# A nanobody interface with the isomerase mll1393

The target was mll1393, an uncharacterized isomerase from Mesorhizobium japonicum, possibly represented here by a single domain. Its binding site consisted mostly of loops, bordered by a short helical stretch.

Target sequence: MQTRNYLLYDVFTTERLAGNPLAVVLDCKGLDTIAMQAIAREFNLSETVFVLPPDNPKHKNRIRIFTPDYEMPFAGHPTVGSAIALAELAGESGAGIFVLEENIGPVRCAVSRHDGAAFAEFDLAKLPEPLQLEADPQAIGAALGLAPHEIGFENHRVAFWSAGVPYVTIPVANLEAAGRIRLDNQAWSELAPRKSEWAFASPYVYCRETVNHESAFHVRMIVPGTPSYEDPATGSAAAAFAGAIMHFDAPTDGISQLWIEQGLEMGRPSRIRLELTVQGGKLASARIGGHAVKVADGKLFI

Starting nanobody sequence: ELQLVESGGGLVQAGGSLTVSCAASYFRFNRYAMGWSRQAPGKERELVAGISSGGATYYADTVKGRFTISRDNAKNTLYLQMNSLKPEDTAMYYCARDDYGKYNYPFFDYWGQGTQVTVSG

Modelled complex:
């Protein structure tokens, strides 16, 4: 009988029992892929991380990221959560920069304290790009259970953006409209663009009205299905959304930091920080970041 | 309500070939990934093959090189051509559809009633 220690963190939150949960399994040398996949299925969280020794001794660690059903090459909240968890496990209380080796390649992570809590961020490997959207905004509104006048605000319009994973970015009038959305799976399946050969792109609903005064936007991300799944905090969608912000708000040159609130309606309040560096009216770089907090630890008997 | 009706099963000798098909109705067939799963007596159901709306394919290692999945979007029909059949291929074969494009890999949640394929010898 072998054992492995694990940590449970809530990511994109300073509060326990909020944010996007992450399991971090420690000392995973000697576990094969089949075992890692079975453990990820046992946790049944959005993702589980497996910590390994780095291939390059200058790097902090190698990590592997699994959903309950398959391995991912990279994911946002697992990267943020792992960076914080590994820094805290090492007793590191100050600011630091280190590299996590992921299947997509090395990821540079900055860990610090922000507002009295552990914070991590990483640079986007790919900046958002616009994609062609054929769907009628009125049909998109109907698929969300909203009237045509509830789609859009100011100059913001429905668009299709990707910084790796594409999302349909859908402005809605206010918090009341955002709170009423209910995804009609069949209607969405008839109009949605694809994010891959196998899947439709998900709706990413946003409005300027926010619950927390510190937030720049309130958002919801819903994966179609029976039942549909609302994600508490979606880093890849915030990365794509940076494209919509640049296009519609056209922020001035310099560095802007925006907090995006998510997960409030589904009961796991989350905050993602989006940092935009604008030069000559264009997005030069961007970062995704957030807090994470330890919720539990334990042993797996495997 | 969606309907998936399989046909073409039967008894075939080891080394033989068989094509099963699936008629789909009451949904826009061309929008969905489709697949074939099978269940042998006393075993769990397993994914055999999948095909995306755009024609990308997936095969389980146990059937790769022997089975070919295809679709005819004009006829709302899914096919599985099975060659070099083995007794281990004996199972109920189910036509399957994805769950509204939820998964970014071949995974199917909606099933028909199945068609029996029996490989003897």
């Amino acid at each position: 009988m072998q054992t492995r220690n694990y940590l449970l963190y809530d990511v994109f939150t300073t509060e326990r029992l909020a944010g996007n949960p992450l399991a971090v399994v420690l000392d995973c040398k000697g576990l094969d892929t089949i075992a890692m996949q079975a453990i990820a299925r046992e946790f049944n969280l959005s993702e589980t991380v497996f910590v390994l020794p780095p291939d390059n001794p200058k790097h902090k660690n190698r990590i592997r990221i699994f959903t309950p059903d398959y391995e991912m090459p990279f994911a946002g909240h697992p990267t943020v959560g792992s960076a914080i968890a590994l820094a805290e496990l090492a007793g590191e209380s100050g600011a630091g920069i280190f590299v996590l080796e992921e299947n997509i390649g090395p990821v540079r992570c900055a860990v610090s304290r922000h507002d009295g809590a552990a914070f991590a961020e990483f640079d986007l490997a790919k900046l958002p790009e616009p994609l062609q959207l054929e769907a009628d905004p009125q049909a998109i509104g109907a698929a969300l259970g909203l009237a045509p006048h509830e789609i859009g605000f100011e100059n913001h319009r429905v668009a299709f953006w990707s910084a790796g994973v594409p999302y349909v970015t859908i402005p809605v009038a206010n918090l009341e409209a955002a709170g009423r959305i209910r995804l009609d799976n069949q209607a969405w399946s008839e109009l949605a663009p694809r994010k891959s050969e196998w899947a439709f792109a998900s709706p990413y609903v946003y409005c300027r009205e926010t619950v927390n005064h510190e937030s720049a936007f309130h958002v919801r991300m819903i994966v179609p299905g029976t039942p549909s799944y609302e994600d508490p905090a979606t880093g890849s969608a915030a990365a794509a959304f940076a494209g919509a912000i640049m296009h519609f708000d056209a922020p001035t040159d310099g560095i802007s930091q925006l907090w995006i609130e998510q997960g409030l309606e589904m009961g796991r309040p989350s905050r993602i920080r989006l940092e935009l560096t604008v030069q000559g009216g264009k997005l030069a770089s961007a970062r995704i970041g957030g807090h994470a907090v330890k919720v539990a630890d334990g042993k797996l008997f495997i | 309500e969606l309907q998936l009706v399989e046909s073409g099963g039967g008894l075939v000798q080891a080394g033989g070939s068989l094509t099963v098909s699936c008629a789909a109705s009451y949904f826009r067939f061309n929008r969905y990934a489709m697949g074939w799963s099978r269940q042998a007596p006393g075993k769990e159901r397993e994914l055999v093959a999948g095909i995306s709306s755009g024609g990308a394919t997936y095969y389980a290692d146990t059937v790769k090189g022997r089975f070919t999945i295809s679709r005819d979007n004009a006829k709302n029909t899914l096919y599985l051509q099975m060659n070099s059949l083995k007794p281990e291929d004996t199972a109920m074969y189910y036509c399957a559809r994805d769950d509204y494009g939820k998964y970014n890999y071949p995974f199917f949640d909606y099933w028909g009633q199945g068609t029996q394929v029996t490989v003897s010898g």

Numbering runs sequentially along each chain and follows no antibody scheme. The site took in target residues Asn185 to Leu191 in the helical stretch, Ala192 to Phe200 in the adjoining loop, and the loops around Thr226 and Tyr70. All three of the nanobody's binding loops, CDR1, CDR2 and CDR3, made contact.

All structures and binding outcomes here were computed predictions, not measurements. Each variant was made from, and compared with, the incumbent, meaning the best design up to that point.

## CDR3 and CDR2 against the target loops

Carrying N104D, the binder was slightly improved in predicted binding and became the incumbent. Both asparagine and aspartate at this CDR3 position hydrogen-bonded to target Ser196, so the contacts did not explain the gain. The new negative charge may have suited the neighboring target Lys195.

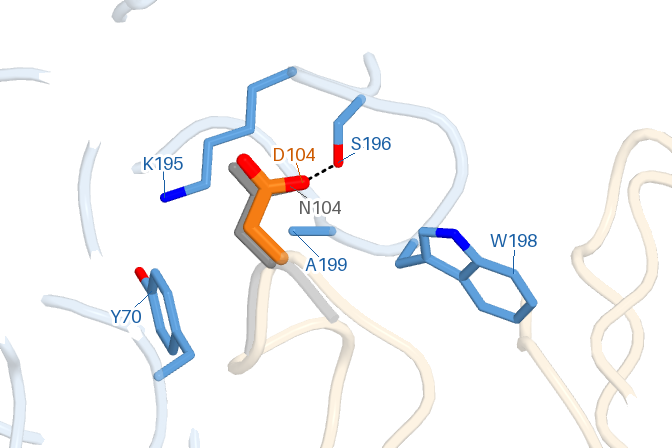
N104D is shown with the old side chain in gray, the new one in orange, and target Tyr70, Lys195, Ser196, Trp198 and Ala199 in blue. In every panel, a dashed line is a polar contact in that particular model; the discussion ignores those that don't recur across predictions.

The D99H form was predicted to grip the target far less tightly and was dropped. In CDR3, Asp99 had rested against target Gly225 and Thr226, hydrogen-bonding to the threonine's backbone and side chain. With histidine, the binder could not be placed reliably. A ring was probably too bulky for this close polar contact.

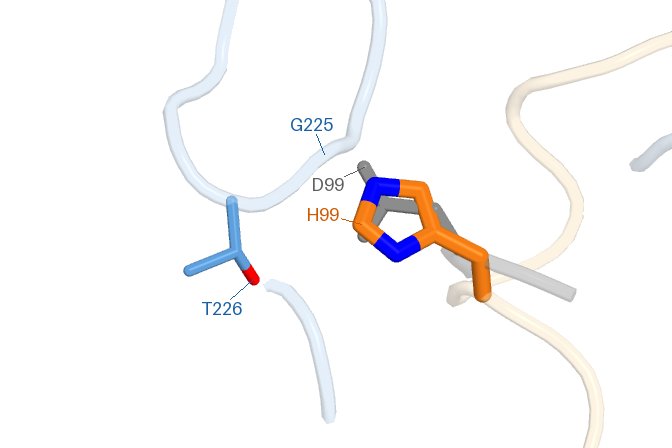
D99H is shown with target Gly225 and Thr226.

In the S52Y variant, the modeled interaction was greatly weakened, and the incumbent stayed. Ser52 of CDR2 had hydrogen-bonded to target Glu197 and lain against both it and target Trp198. The variant had no dependable binding position, suggesting that tyrosine's hydroxyl, held out on a large ring, could not stand in for serine's.

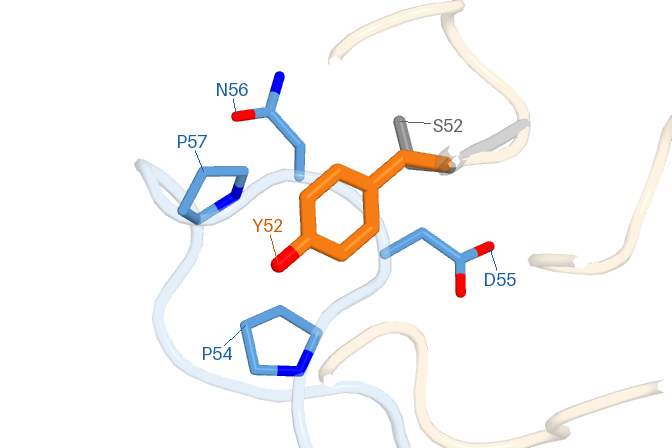
S52Y is shown with target Pro54, Asp55, Asn56 and Pro57, with the old binder overlaid on the new pose.

## Around the helix and the target's Thr226 loop

Y32H had essentially no effect on predicted binding and was not kept. Tyr32 of CDR1 had touched and hydrogen-bonded to target Ser189, whereas histidine only grazed target Ser189 and Arg194. Other shifts may have balanced out: among them, binder Arg31 traded target Phe200 for Glu190, and binder Lys102 gained a hydrogen bond to the backbone of target Pro227.

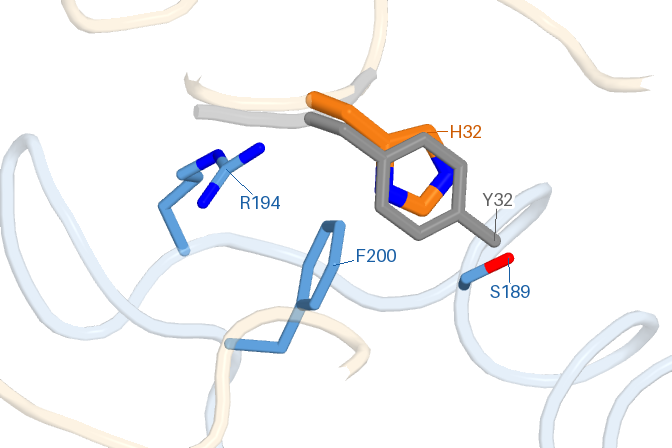
Y32H is shown with target Ser189, Arg194 and Phe200.

With Y100N, the binder was severely impaired in predicted binding and was set aside. Tyr100 of CDR3 had leaned on target Asn185, Gln186 and Gly225, spanning helix and loop. Asparagine gave no trustworthy complex, plausibly because a short amide lacks the reach and surface to touch both.

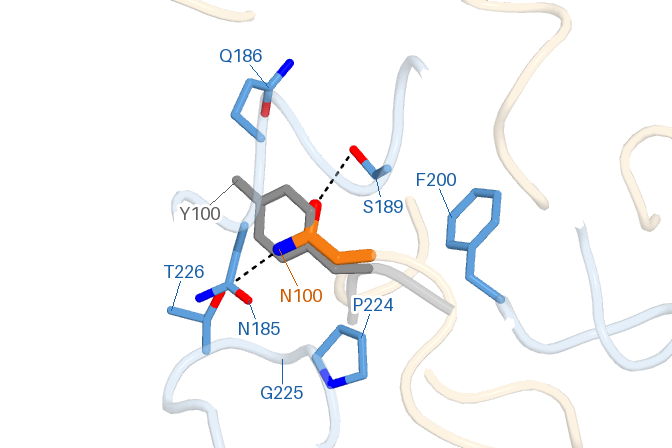
Y100N is shown with target Asn185, Gln186, Ser189, Phe200, Pro224, Gly225 and Thr226.

The D99N form was expected to hold the target more tightly and became the incumbent. Binder Asn99 kept the contact with target Gly225 and both hydrogen bonds to target Thr226, though it no longer pressed against the threonine. Binder Lys102 gained the bond to target Pro227, but that had also appeared with Y32H, without net benefit. Read alongside D99H, the result suggested that this position suited aspartate's size but did better without its charge.

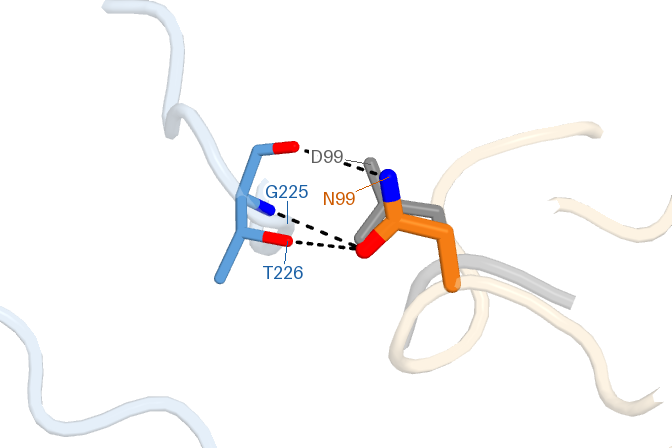
D99N is shown with target Gly225 and Thr226.

## The base of CDR2, with CDR1 and CDR3

In the G50N variant, the computed interaction was much weaker, so glycine remained. Gly50, at the base of CDR2, had only brushed target Trp198, yet asparagine left the binder's placement uncertain. Having no side chain, glycine may have mattered by leaving room for the tryptophan.

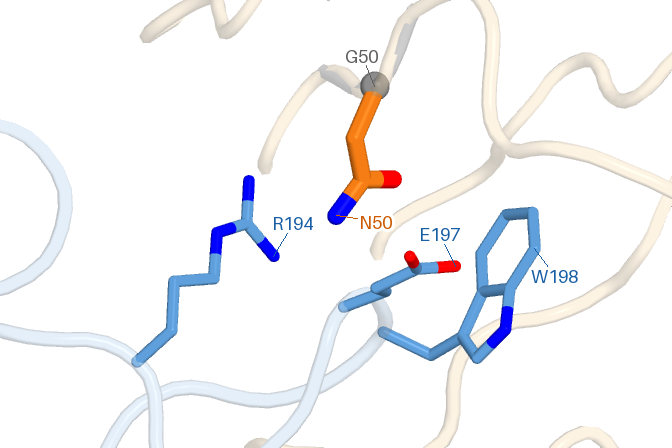
G50N is shown with target Arg194, Glu197 and Trp198, with the old binder overlaid on the new pose.

Together, R28K and F107R were slightly favorable for predicted binding, and both were carried forward. In CDR1, Lys28 still touched target Glu190 but lacked the salt bridge that arginine had made. In CDR3, Phe107 had had no consistent partner, whereas Arg107 formed a salt bridge with target Asp69. The new charge pair may have outweighed the lost one, although neither replacement was tested alone.

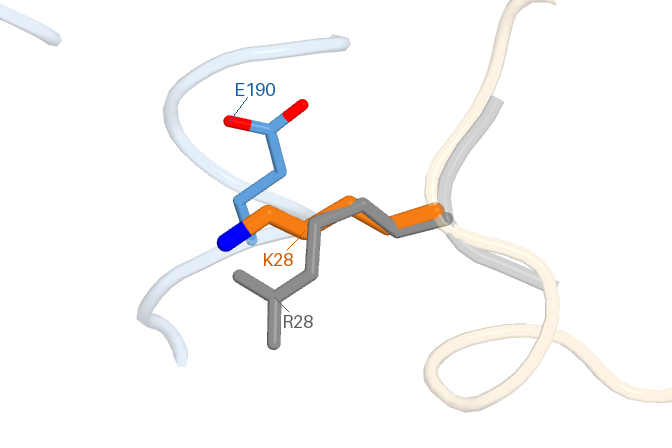
R28K is shown with target Glu190.

Carrying K28R and G101A, the binder was heavily impaired in predicted binding, and neither replacement was kept. Binder Lys28 had touched target Glu190, and Gly101 of CDR3 had shared a backbone-to-backbone hydrogen bond with target Phe200. The variant could not be positioned with confidence. Because earlier incumbents had tolerated Arg28, suspicion fell on alanine, whose methyl group could crowd the contact or restrict the loop's shape.

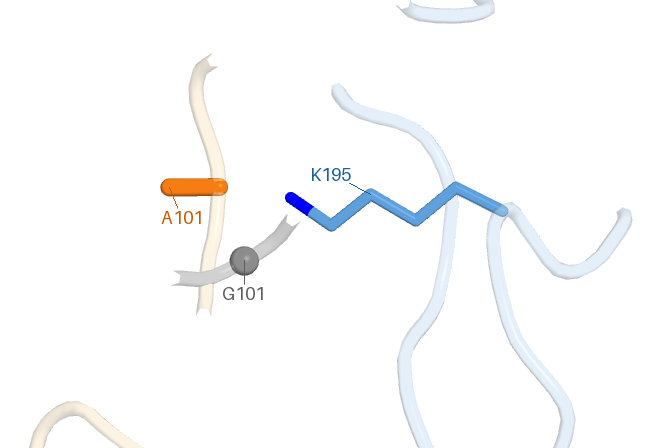
G101A is shown with target Lys195, with the old binder overlaid on the new pose.

The form combining K28R and Y100H was predicted to bind far less tightly and was discarded. No reliable complex remained to preserve the contact of binder Lys28 with target Glu190, or those of binder Tyr100 across helix and loop. Given the Y100N result, losing tyrosine was the likelier cause, with histidine's smaller, more polar ring apparently a poor substitute.

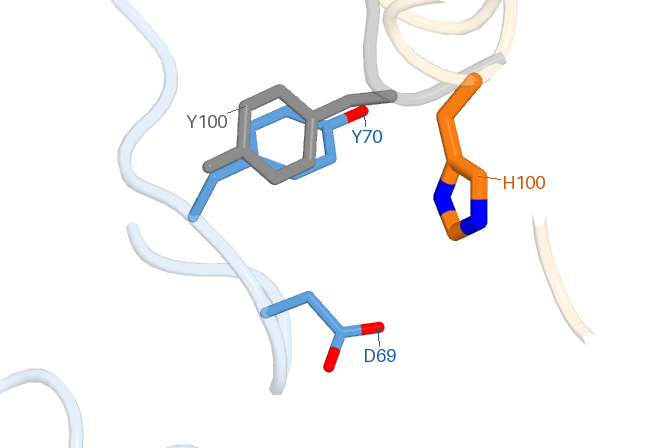
Y100H is shown with target Asp69 and Tyr70, with the old binder overlaid on the new pose.

## Along the target's Pro224 and Trp198 loops

In the variant with Y26G, A56K and K102R, the modeled interaction was strengthened, and all three replacements entered the incumbent. Position 26 in CDR1 only skimmed target Gln186, before and after. Lys56 of CDR2 lay against target Glu197 as alanine had, now bringing a complementary charge. In CDR3, Arg102 kept the bond to target Pro227 and added one to the backbone of target Pro224, while losing contact with target Gly225. Arginine's branched tip is well suited to bonding several backbone carbonyls, but the gain could not be assigned to any one replacement.

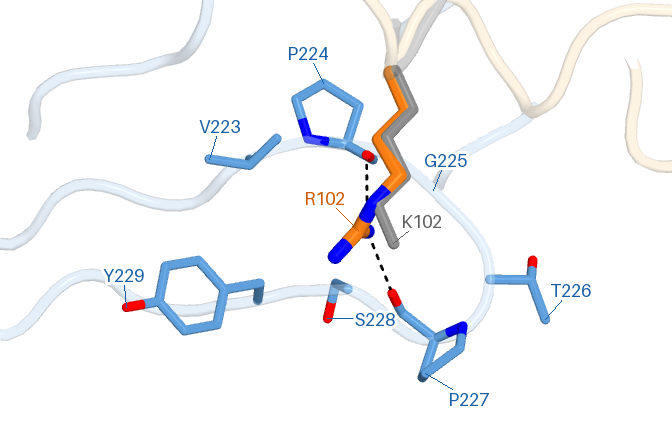
K102R is shown with target Val223, Pro224, Gly225, Thr226, Pro227, Ser228 and Tyr229.

G50N, tried on this incumbent, was strongly unfavorable for predicted binding and was rejected. The light contact between binder Gly50 and target Trp198 again gave way to an uncertain complex. The repeat pointed to a local need for space that improvements elsewhere had not relieved.

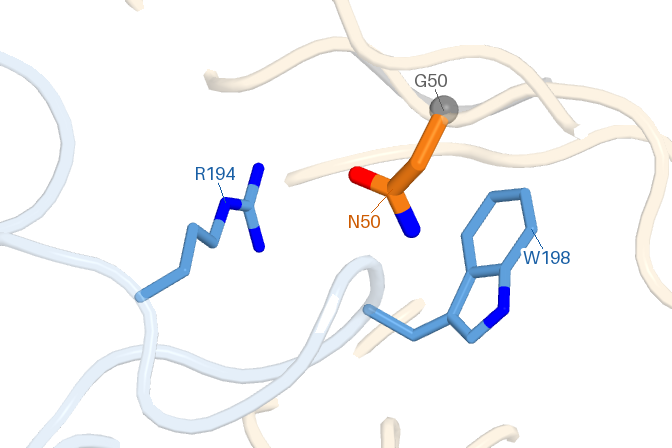
G50N is shown with target Arg194 and Trp198, with the old binder overlaid on the new pose.

With Y103T and D104W in CDR3, the binder was greatly impaired in predicted binding, and the incumbent stood. Position 103 stayed in marginal contact with target Trp198 and Ala199. Binder Trp104 spread across target Tyr70, Val165, Lys195 and Ser196 but lost aspartate's hydrogen bond to the serine. Other losses included the hydrogen bond from binder Tyr105 to target Asp69. Broader contact seemingly did not repay the missing polar bonds, though removing Tyr103 might also have unsettled the binder's loop.

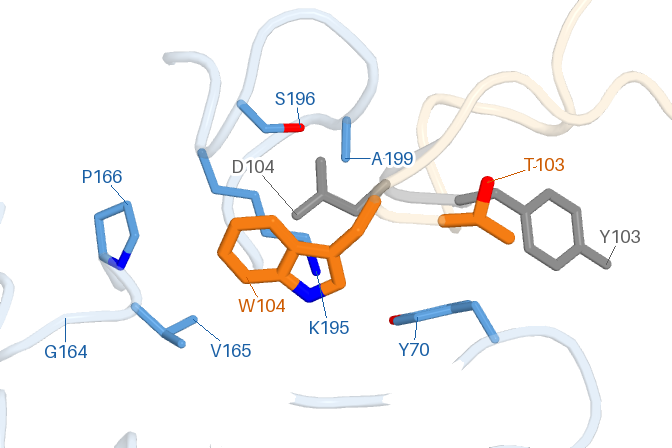
D104W and Y103T are shown with target Tyr70, Gly164, Val165, Pro166, Lys195, Ser196 and Ala199.

The form with I51M, S52F and S53K in CDR2 was computed to grip far less tightly and was not adopted. Position 51 remained only faintly in touch with target Trp198. Binder Phe52 still lay against target Glu197 and Trp198 but could not hydrogen-bond to the glutamate. Binder Lys53 lost serine's bond to target Arg194 and brought a like charge near it. These losses plausibly outweighed a new salt bridge between binder Lys56 and target Glu197, though their separate costs were unknown.

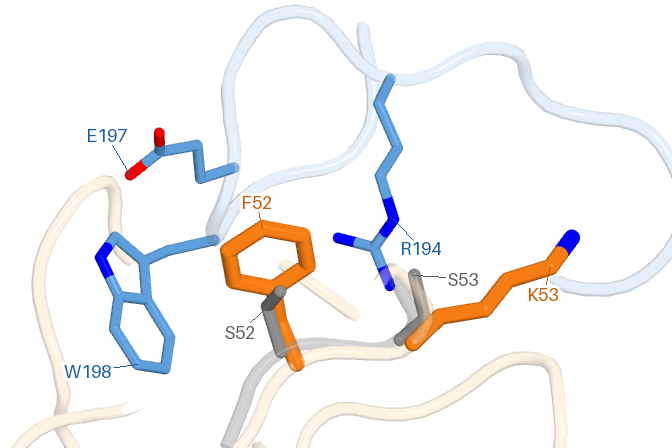
S52F and S53K are shown with target Arg194, Glu197 and Trp198.

## The interface as a whole

The best design carried Y26G, R28K, A56K, D99N, K102R, N104D and F107R. Its complex was modeled with confidence, and its predicted binding was far better than that of the starting nanobody.

Its sequence was: ELQLVESGGGLVQAGGSLTVSCAASGFKFNRYAMGWSRQAPGKERELVAGISSGGKTYYADTVKGRFTISRDNAKNTLYLQMNSLKPEDTAMYYCARDNYGRYDYPRFDYWGQGTQVTVSG

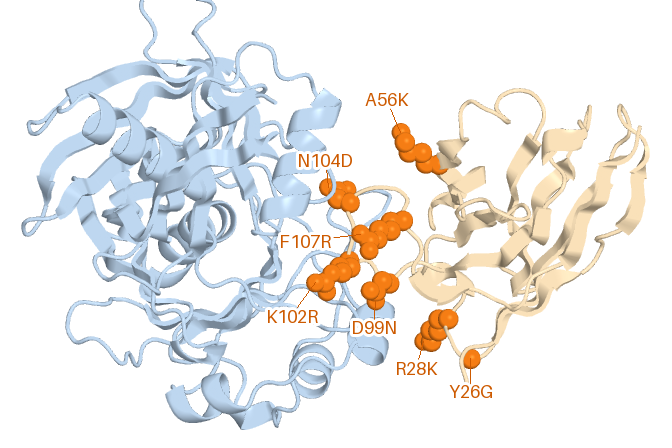
The whole final complex is shown with the target in pale blue, the binder in pale orange, and side chains that differ from the start as orange spheres.

For this target, the predictions favored a CDR3 that combined close fit with hydrogen bonds to the target's backbone. That meant a compact, neutral Asn99 beside target Thr226, a large aromatic Tyr100 spanning helix and loop, and probably an unhindered Gly101 against target Phe200. A small, acidic Asp104 was slightly preferred near target Ser196. Positive side chains at binder positions 56, 102 and 107, facing target Glu197, backbone carbonyls and Asp69 respectively, were favored only as parts of combined replacements.

In CDR2, the predictions favored small residues around target Trp198: glycine at 50, and hydrogen-bonding serine at 52 and probably 53. They were more tolerant in CDR1, at positions 26, 28 and 32. They argued against adding bulk at binder positions 50, 52 or 99, shrinking Tyr100, or trading a well-placed hydrogen bond for a larger contact surface.